The target was a tail assembly chaperone.

Target sequence: MSNVFTLDSLREETLRRYAPTKIELSDGSQVELKSVLKLKKKAREAVQEALKEIDNLDELAGDEDDEESDAELAEIVCEAIAKIIRLICTTPRKLLAELEHEDPQIQANLYTAVLTKWIGETQLGEAESSPA

Starting binder sequence: SRRIRRIIELLMENADPEQFEYLYEKAVEILYEEYRQGDISKFVLKYQIFAVKIQFYYIYYIYNN

This is the structural model for those sequences.
Amino acid sequence: MSNVFTLDSLREETLRRYAPTKIELSDGSQVELKSVLKLKKKAREAVQEALKEIDNLDELAGDEDDEESDAELAEIVCEAIAKIIRLICTTPRKLLAELEHEDPQIQANLYTAVLTKWIGETQLGEAESSPA
Amino acid sequence: SRRIRRIIELLMENADPEQFEYLYEKAVEILYEEYRQGDISKFVLKYQIFAVKIQFYYIYYIYNN
Repeated sequence: MSNVFTLDSLREETLRRYAPTKIELSDGSQVELKSVLKLKKKAREAVQEALKEIDNLDELAGDEDDEESDAELAEIVCEAIAKIIRLICTTPRKLLAELEHEDPQIQANLYTAVLTKWIGETQLGEAESSPA
Repeated sequence: SRRIRRIIELLMENADPEQFEYLYEKAVEILYEEYRQGDISKFVLKYQIFAVKIQFYYIYYIYNN
């Protein structure tokens, strides 16, 4: 029986797509990020609008390529991602407090790591033929 | 940039998985070219590549579920 699948495995695959992404904090507690499939249309549109702020970084950047201008741009990146975290996380203040750092470039890296985990965890299994 | 936003708009109009891969690769190529030409910094390149990646997987998942 080369093509037989259990109903339990098919059910589990389906439920996994709707399952939240869980992140363990330093105190051992967990925060949850909603699956993309659980976002209502208005929230999905708001996520897209926040990502456009990063798409527009080149319009906000000056001619300088130094640490101070990078820090200013990092703050913009953090603001955009924080908007997304507030839309997808059930306890966003707790998560954002855990990710906070005095160096805005380090904070931006931590914020992007969270979003990368969010989008990759729930979608990589379904997007095996996705872009490299 | 406007070219990247146009690519994202095309993704939202098209659910074909082959188009997703092609458009993602094209978007990354555009960003690297802008960097090579000196139009964007290494910092801007890093985060615009990140934003493109998130948007592509985000739209792909919505359209394929």

All structures were computed rather than measured, so every effect on binding described here is a prediction.

The first mutant had tyrosine in place of the binder's Phe43 and glycine in place of Lys46, and was expected to hurt binding. On the binder's third helix, Phe43 had lain against target Asp70, Leu73, Ala74 and Gln105, whereas tyrosine kept only Asp70. Glycine gave up the hydrogen bond to target Asn109 and may also have loosened the helix. The starting design remained the best design so far.

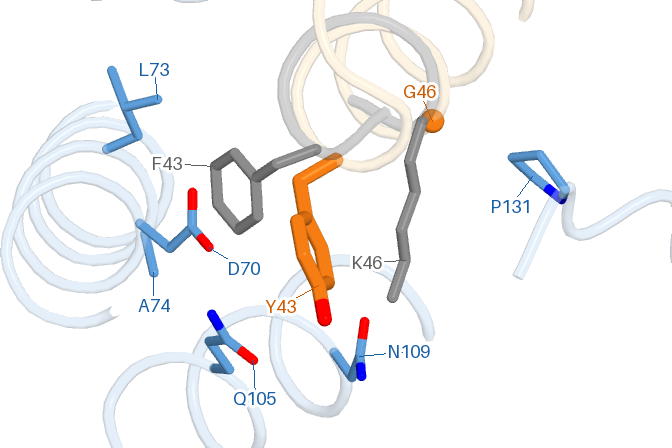
Tyrosine in place of Phe43 and glycine in place of Lys46, with old side chains gray, new ones orange, and target residues including Asp70 and Asn109 blue. In every panel, a dashed line is a polar contact in that particular model; the discussion ignores those that don't recur across predictions.

Tyrosine in place of Ser1, with arginine in place of Tyr61, was expected to hurt greatly. Ser1 had made a backbone hydrogen bond with target Asp55, while Tyr61, late in the third helix, had covered a patch including target Val36 and Leu37. The mutant could not be placed reliably on the target. A charge may suit that nonpolar pair poorly, but either substitution could have been responsible.

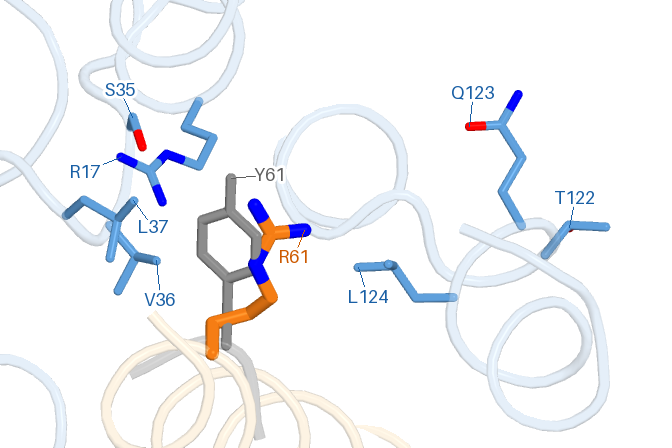
Arginine in place of Tyr61, with target Arg17, Val36, Leu37 and Thr122.

The next mutant, with tyrosine in place of Gln48 and histidine in place of Tyr57, was expected to hurt severely. Gln48 had hydrogen-bonded to target Asp58 and the backbone of target Ile54 and Asp55, and Tyr57 had touched target Ile119. No dependable binding arrangement emerged, possibly because a bulky ring could not reproduce the glutamine's polar network.

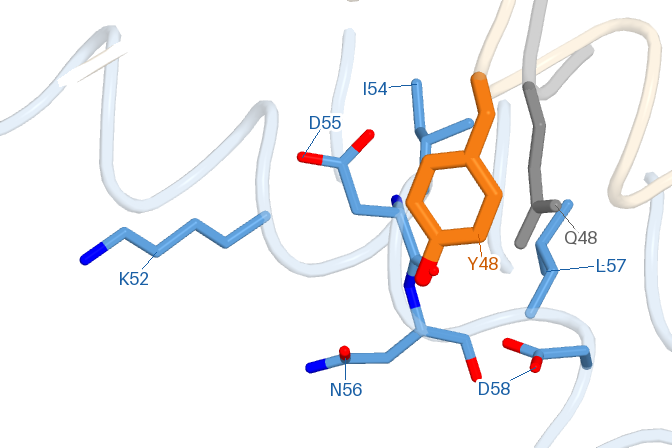
Tyrosine in place of Gln48, overlaid on the earlier design's pose, with target Ile54, Asp55 and Asp58.

Histidine in place of Tyr24 and glutamine in place of Tyr58 left predicted binding about the same. Position 24, on the second helix, had no lasting target contact either way. Gln58 kept the hydrogen bond to the backbone of target Arg44 but lost packing against target Val36, Gln48, Trp118 and Ile119, suggesting that the large ring was dispensable. Neither substitution was kept.

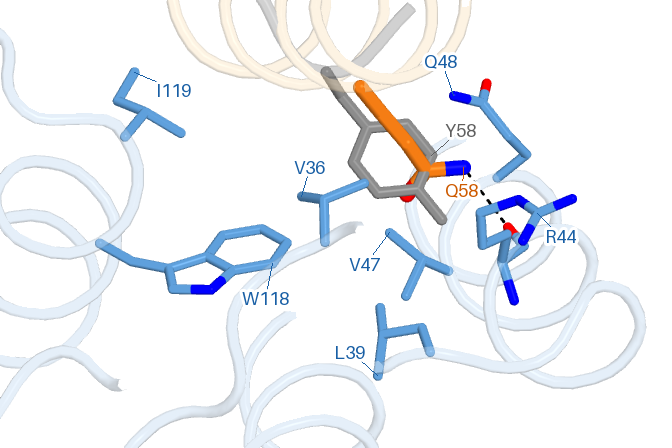
Glutamine in place of Tyr58, with target Val36, Arg44, Val47 and Trp118.

Little change was expected from asparagine in place of Phe43 and lysine in place of Tyr57. Asn43 exchanged much of the ring's packing for hydrogen bonds to target Asp70 and Gln105, and Lys57 still reached target Ile119. The hydrogen bonds from binder Lys46 and Tyr47 to target Asn109 disappeared, so they seemed inessential. The starting design was retained.

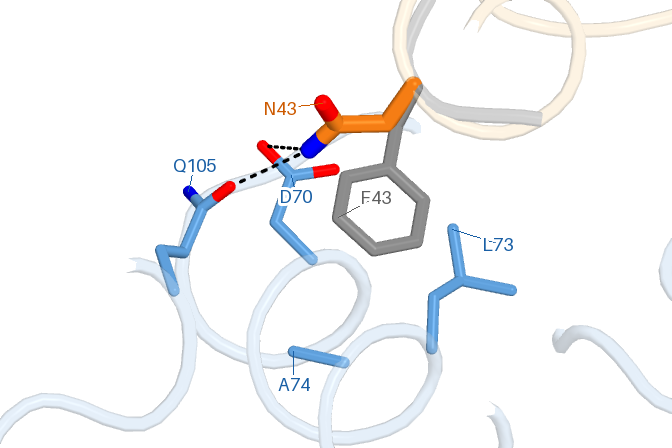
Asparagine in place of Phe43, with target Asp70, Leu73, Ala74 and Gln105.

Lysine in place of Ser1, combined with valine in place of Tyr47, was expected to hurt greatly. Tyr47 had extended from the third helix to target Val77, Ala108 and Thr112. Valine was probably too short to fill that space, although the mutant's placement was too uncertain to show this, and the loss of Ser1 may have contributed.

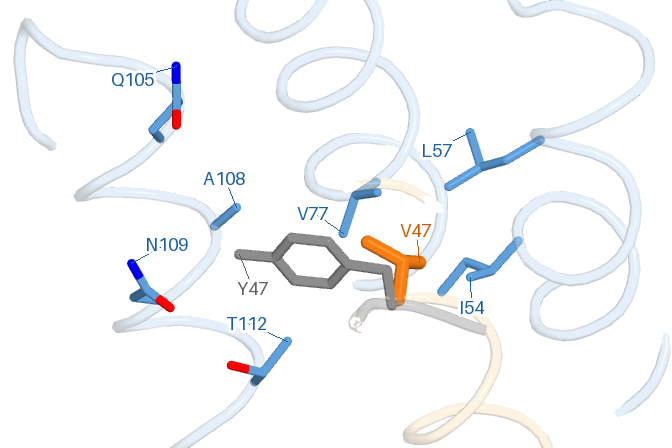
Valine in place of Tyr47, overlaid on the earlier design's pose, with target Val77, Ala108 and Thr112.

With tyrosine in place of Phe43 and glutamine in place of Tyr47, binding was expected to be badly hurt. Both original rings had rested on a largely nonpolar surface that included target Leu73, Ala74 and Val77. No trustworthy complex was obtained, but the result was consistent with a need for aromatic bulk at position 47 that a flexible amide could not meet.

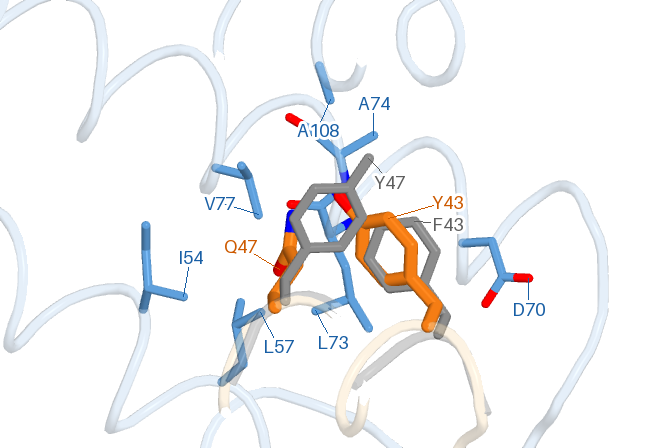
Glutamine in place of Tyr47 and tyrosine in place of Phe43, overlaid on the earlier design's pose, with target Leu73, Ala74 and Val77.

Asparagine in place of Phe50 and histidine in place of Gln55 were expected to hurt. Midway along the third helix, Phe50 had sat among target Ile54, Ile81, Thr112 and Leu115, of which asparagine reached only Thr112. His55 preserved the packing on target Leu51 and the hydrogen bond to target Asp55, making lost hydrophobic contact at position 50 the likelier cause.

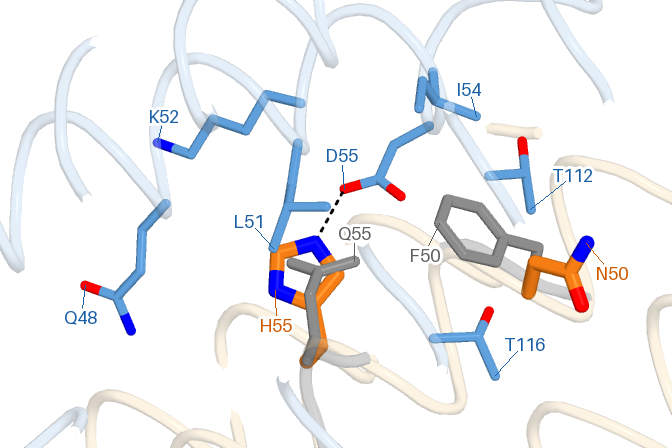
Asparagine in place of Phe50 and histidine in place of Gln55, with target Leu51, Ile54, Asp55 and Thr112.

A mutant carrying isoleucine in place of Gln55 and asparagine in place of Tyr57 was also expected to hurt. Isoleucine still touched target Leu51 but could not hydrogen-bond to target Asp55, and Asn57 met target Gln123 instead of Ile119. Binder Gln48 also lost its bond to the backbone of target Ile54. Any of these losses could have mattered.

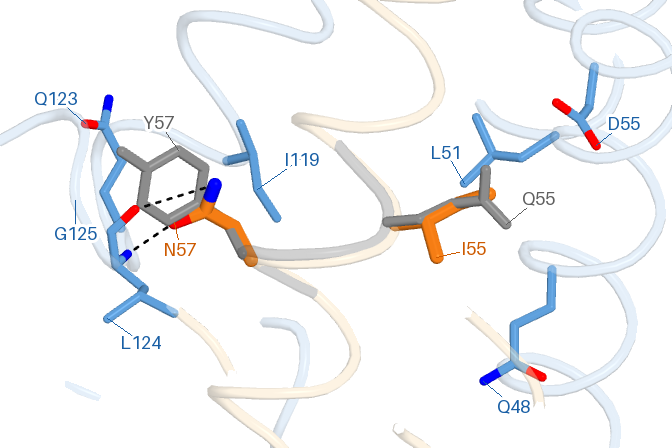
Asparagine in place of Tyr57 and isoleucine in place of Gln55, with target Leu51, Asp55, Ile119 and Gln123.

Leucine in place of Tyr58 and isoleucine in place of Tyr61 were expected to help. The tyrosines' hydrogen bonds to the backbone of target Arg44 and Arg17 were lost. Leu58 lay against target Val36, Trp118 and Ile119, and Ile61 against target Val36, Leu37 and Ile119. Compact aliphatic side chains apparently suited this hydrophobic patch, though their separate effects were unknown. This mutant became the best design so far.

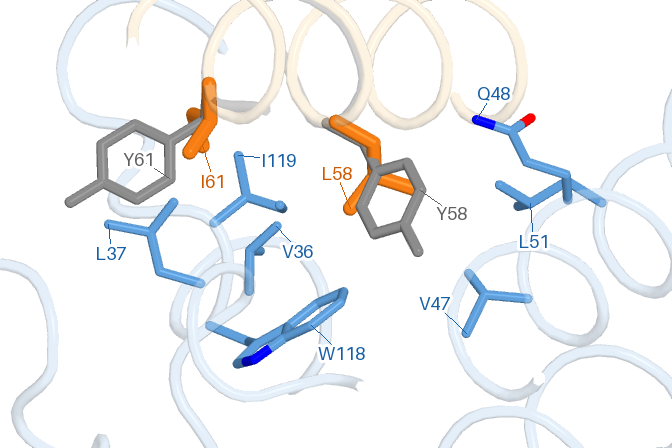
Leucine in place of Tyr58 and isoleucine in place of Tyr61, with target Val36, Leu37, Trp118 and Ile119.

On that background, arginine in place of both Gln48 and Lys53 was expected to make little difference. Arg48 kept a hydrogen bond to the backbone of target Asp55 and formed a salt bridge with target Asp58, which plausibly preserved the glutamine's role at this acidic site. Arg53 gained contact with target Ile119, while binder Leu58 lost it. The pair was not carried forward.

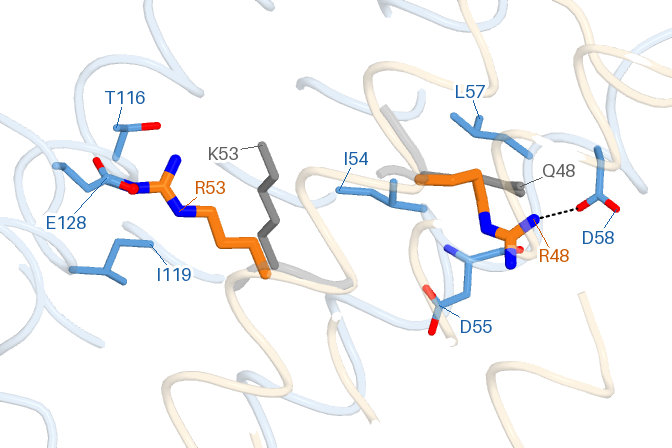
Arginine in place of Gln48 and Lys53, with target Asp55, Asp58 and Ile119.

Histidine in place of Gln55, together with tyrosine in place of Phe56, was expected to help. His55 retained the hydrogen bond to target Asp55 and spread its packing from target Leu51 to Gln48 and Asp55. On the first helix, binder Arg5 gained a salt bridge with target Asp58. Position 56 made no persistent target contact, but an indirect contribution could not be excluded. Both substitutions joined the best design so far.

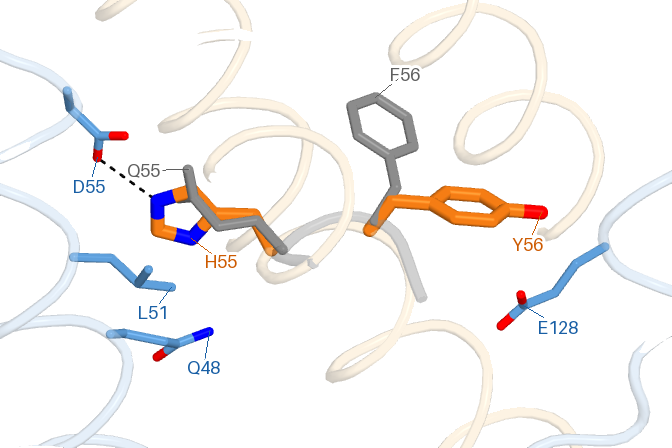
Histidine in place of Gln55 and tyrosine in place of Phe56, with target Gln48, Leu51 and Asp55.

Tyrosine in place of Ser1 and methionine in place of Ala51 were expected to hurt greatly. Tyr1 leaned on target Asp58 instead of making the serine's backbone hydrogen bond to it. Ala51 had touched only target Ile54, whereas methionine also reached target Leu51 and Asp55, and binder Gln48 lost its bond to target Asp58. The added bulk may have crowded a closely fitting part of the interface.

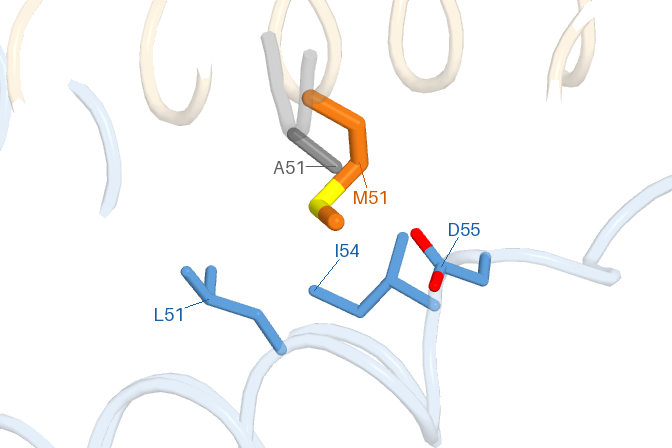
Methionine in place of Ala51, with target Leu51, Ile54 and Asp55.

Introducing leucine in place of Arg5 and tryptophan in place of Gln48 was expected to hurt severely. Leucine gave up the salt bridges to target Asp58 and Glu59. Tryptophan kept the bond to the backbone of target Ile54 but merely packed against target Asp55 and Asp58. Together, the substitutions probably left this acidic stretch covered but short of polar partners.

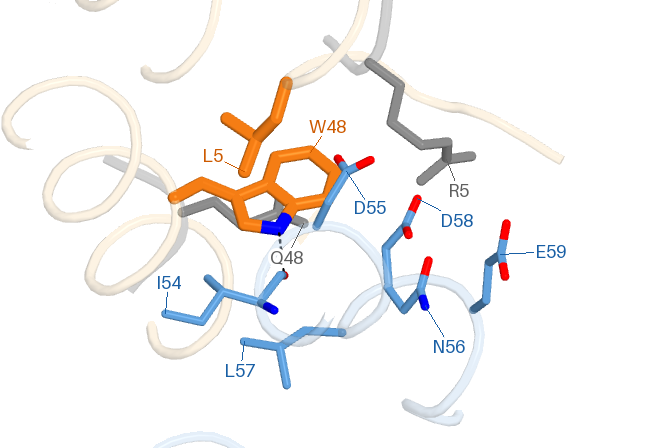
Tryptophan in place of Gln48 and leucine in place of Arg5, with target Asp55, Asp58 and Glu59.

Glutamine in place of His55 and tyrosine in place of Ile61, both returns to starting residues, were expected to hurt. Gln55 still hydrogen-bonded to target Asp55 but packed only against target Leu51, and binder Arg5 lost its salt bridge with target Asp58. Tyr61 covered much the same surface as isoleucine, apart from target Gln123. The result supported keeping His55 and Ile61 without separating their contributions.

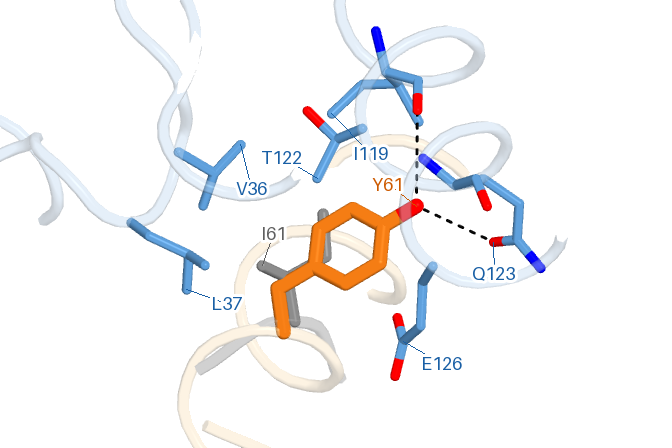
Tyrosine in place of Ile61, with target Val36, Leu37, Thr122 and Gln123.

Methionine in place of Phe50 and valine in place of the binder's Ile54 were predicted to be roughly neutral and were not adopted. Met50 held on to target Ile81 and Leu115 while losing target Ile54 and Thr112, and Val54 kept target Leu51 but not Ile119. Set beside the earlier asparagine, this suggested that position 50 needed hydrophobic bulk more than an aromatic ring.

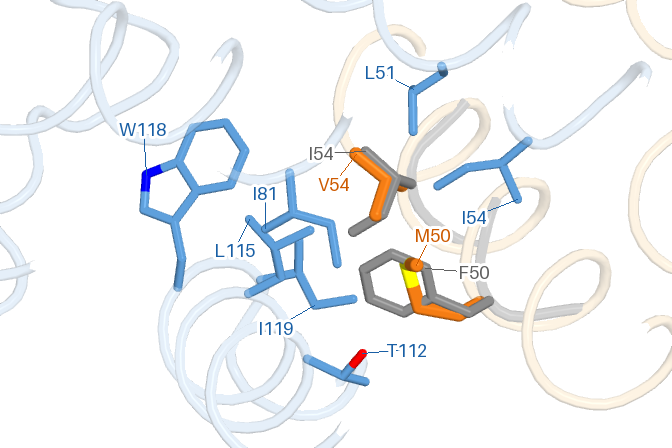
Methionine in place of Phe50 and valine in place of binder Ile54, with target Leu51, Ile81, Leu115 and Ile119.

A mutant with valine in place of Ile4 and lysine in place of Tyr57 was expected to help. Neither residue at position 4 engaged the target steadily. Lys57 kept the tyrosine's contact with target Ile119 but not Gln123, while binder Leu58 and Ile61 both regained target Ile119. Closer packing there may explain the gain, although Lys57 had earlier been part of a neutral pair and could not be credited alone. This became the best design so far.

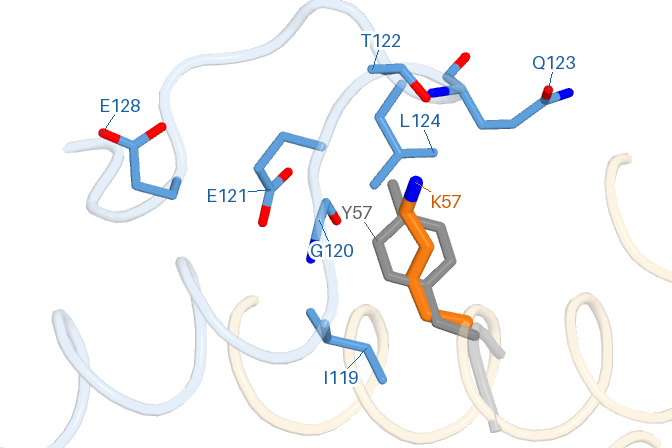
Lysine in place of Tyr57, with target Ile119, Glu121 and Gln123.

Valine in place of Phe43 and leucine in place of Ile49 were expected neither to help nor to hurt. Val43 kept only target Asp70 from the ring's broad footprint, but binder Tyr47 picked up target Leu57 and Ala74, perhaps compensating. Position 49 had no stable target contact before or after. The best design so far was unchanged.

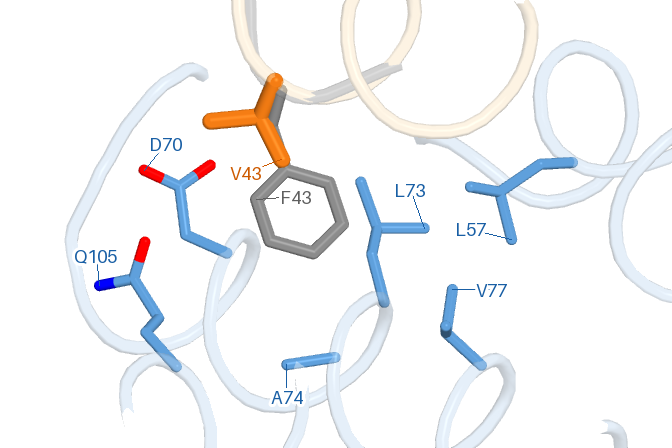
Valine in place of Phe43, with target Leu57, Asp70, Leu73 and Ala74.

Isoleucine in place of Tyr47 and tyrosine in place of Ala51 were expected to hurt greatly. Ile47 touched target Leu57 and Val77 but no longer reached target Ala108 or Thr112. Tyr51 extended beyond target Ile54 to Leu51 and Asp55, while the binder's first helix lost packing on target Asp55 and Glu59. The pair may have underfilled one site and overfilled the other.

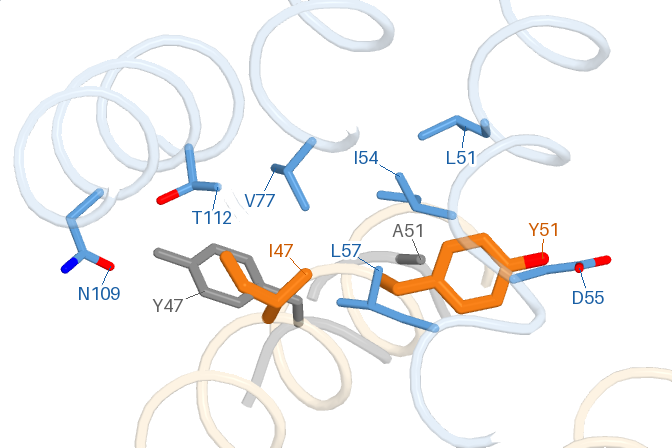
Isoleucine in place of Tyr47 and tyrosine in place of Ala51, with target Leu51, Ile54, Val77 and Thr112.

The best design overall carried valine in place of Ile4, histidine in place of Gln55, tyrosine in place of Phe56, lysine in place of Tyr57, leucine in place of Tyr58 and isoleucine in place of Tyr61. It was predicted to bind far better than the starting design, and its interface was modelled with confidence.

Final binder sequence: SRRVRRIIELLMENADPEQFEYLYEKAVEILYEEYRQGDISKFVLKYQIFAVKIHYKLIYIIYNN

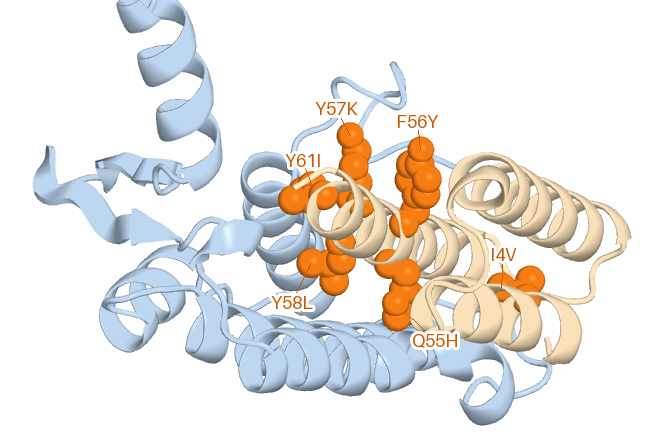
The whole final complex, with the target pale blue, the binder pale orange and the side chains that differ from the start as orange spheres.

Overall, the predictions favored a binder whose third helix laid hydrophobic side chains along the target while supplying polar partners to its acidic stretch. Because substitutions came in pairs, the preferences at single positions remained inferences. At the center, the favored binder residues were tyrosine at 47 against target Val77, Ala108 and Thr112, phenylalanine or methionine at 50 against target Ile81 and Leu115, and a small alanine at 51 against target Ile54. Farther along, leucine at 58 and isoleucine at 61 suited the patch around target Val36 and Ile119, supported by an aliphatic residue at binder position 54 and a long side chain such as lysine at 57. Target Asp55, Asp58 and Glu59 were best served by arginine at binder position 5, glutamine or arginine at 48, and histidine at 55. Binder position 43 was more forgiving, accepting asparagine or valine.

The predictions disfavored mutants with smaller side chains at 47, bulk at 51, aromatic rings at 48, a small polar residue at 50, or nonpolar replacements at 5 and 55. Glycine at 46, tyrosine at 43, arginine at 61 and replacements of Ser1 also appeared only in mutants expected to hurt binding, although their partner substitutions may have been responsible.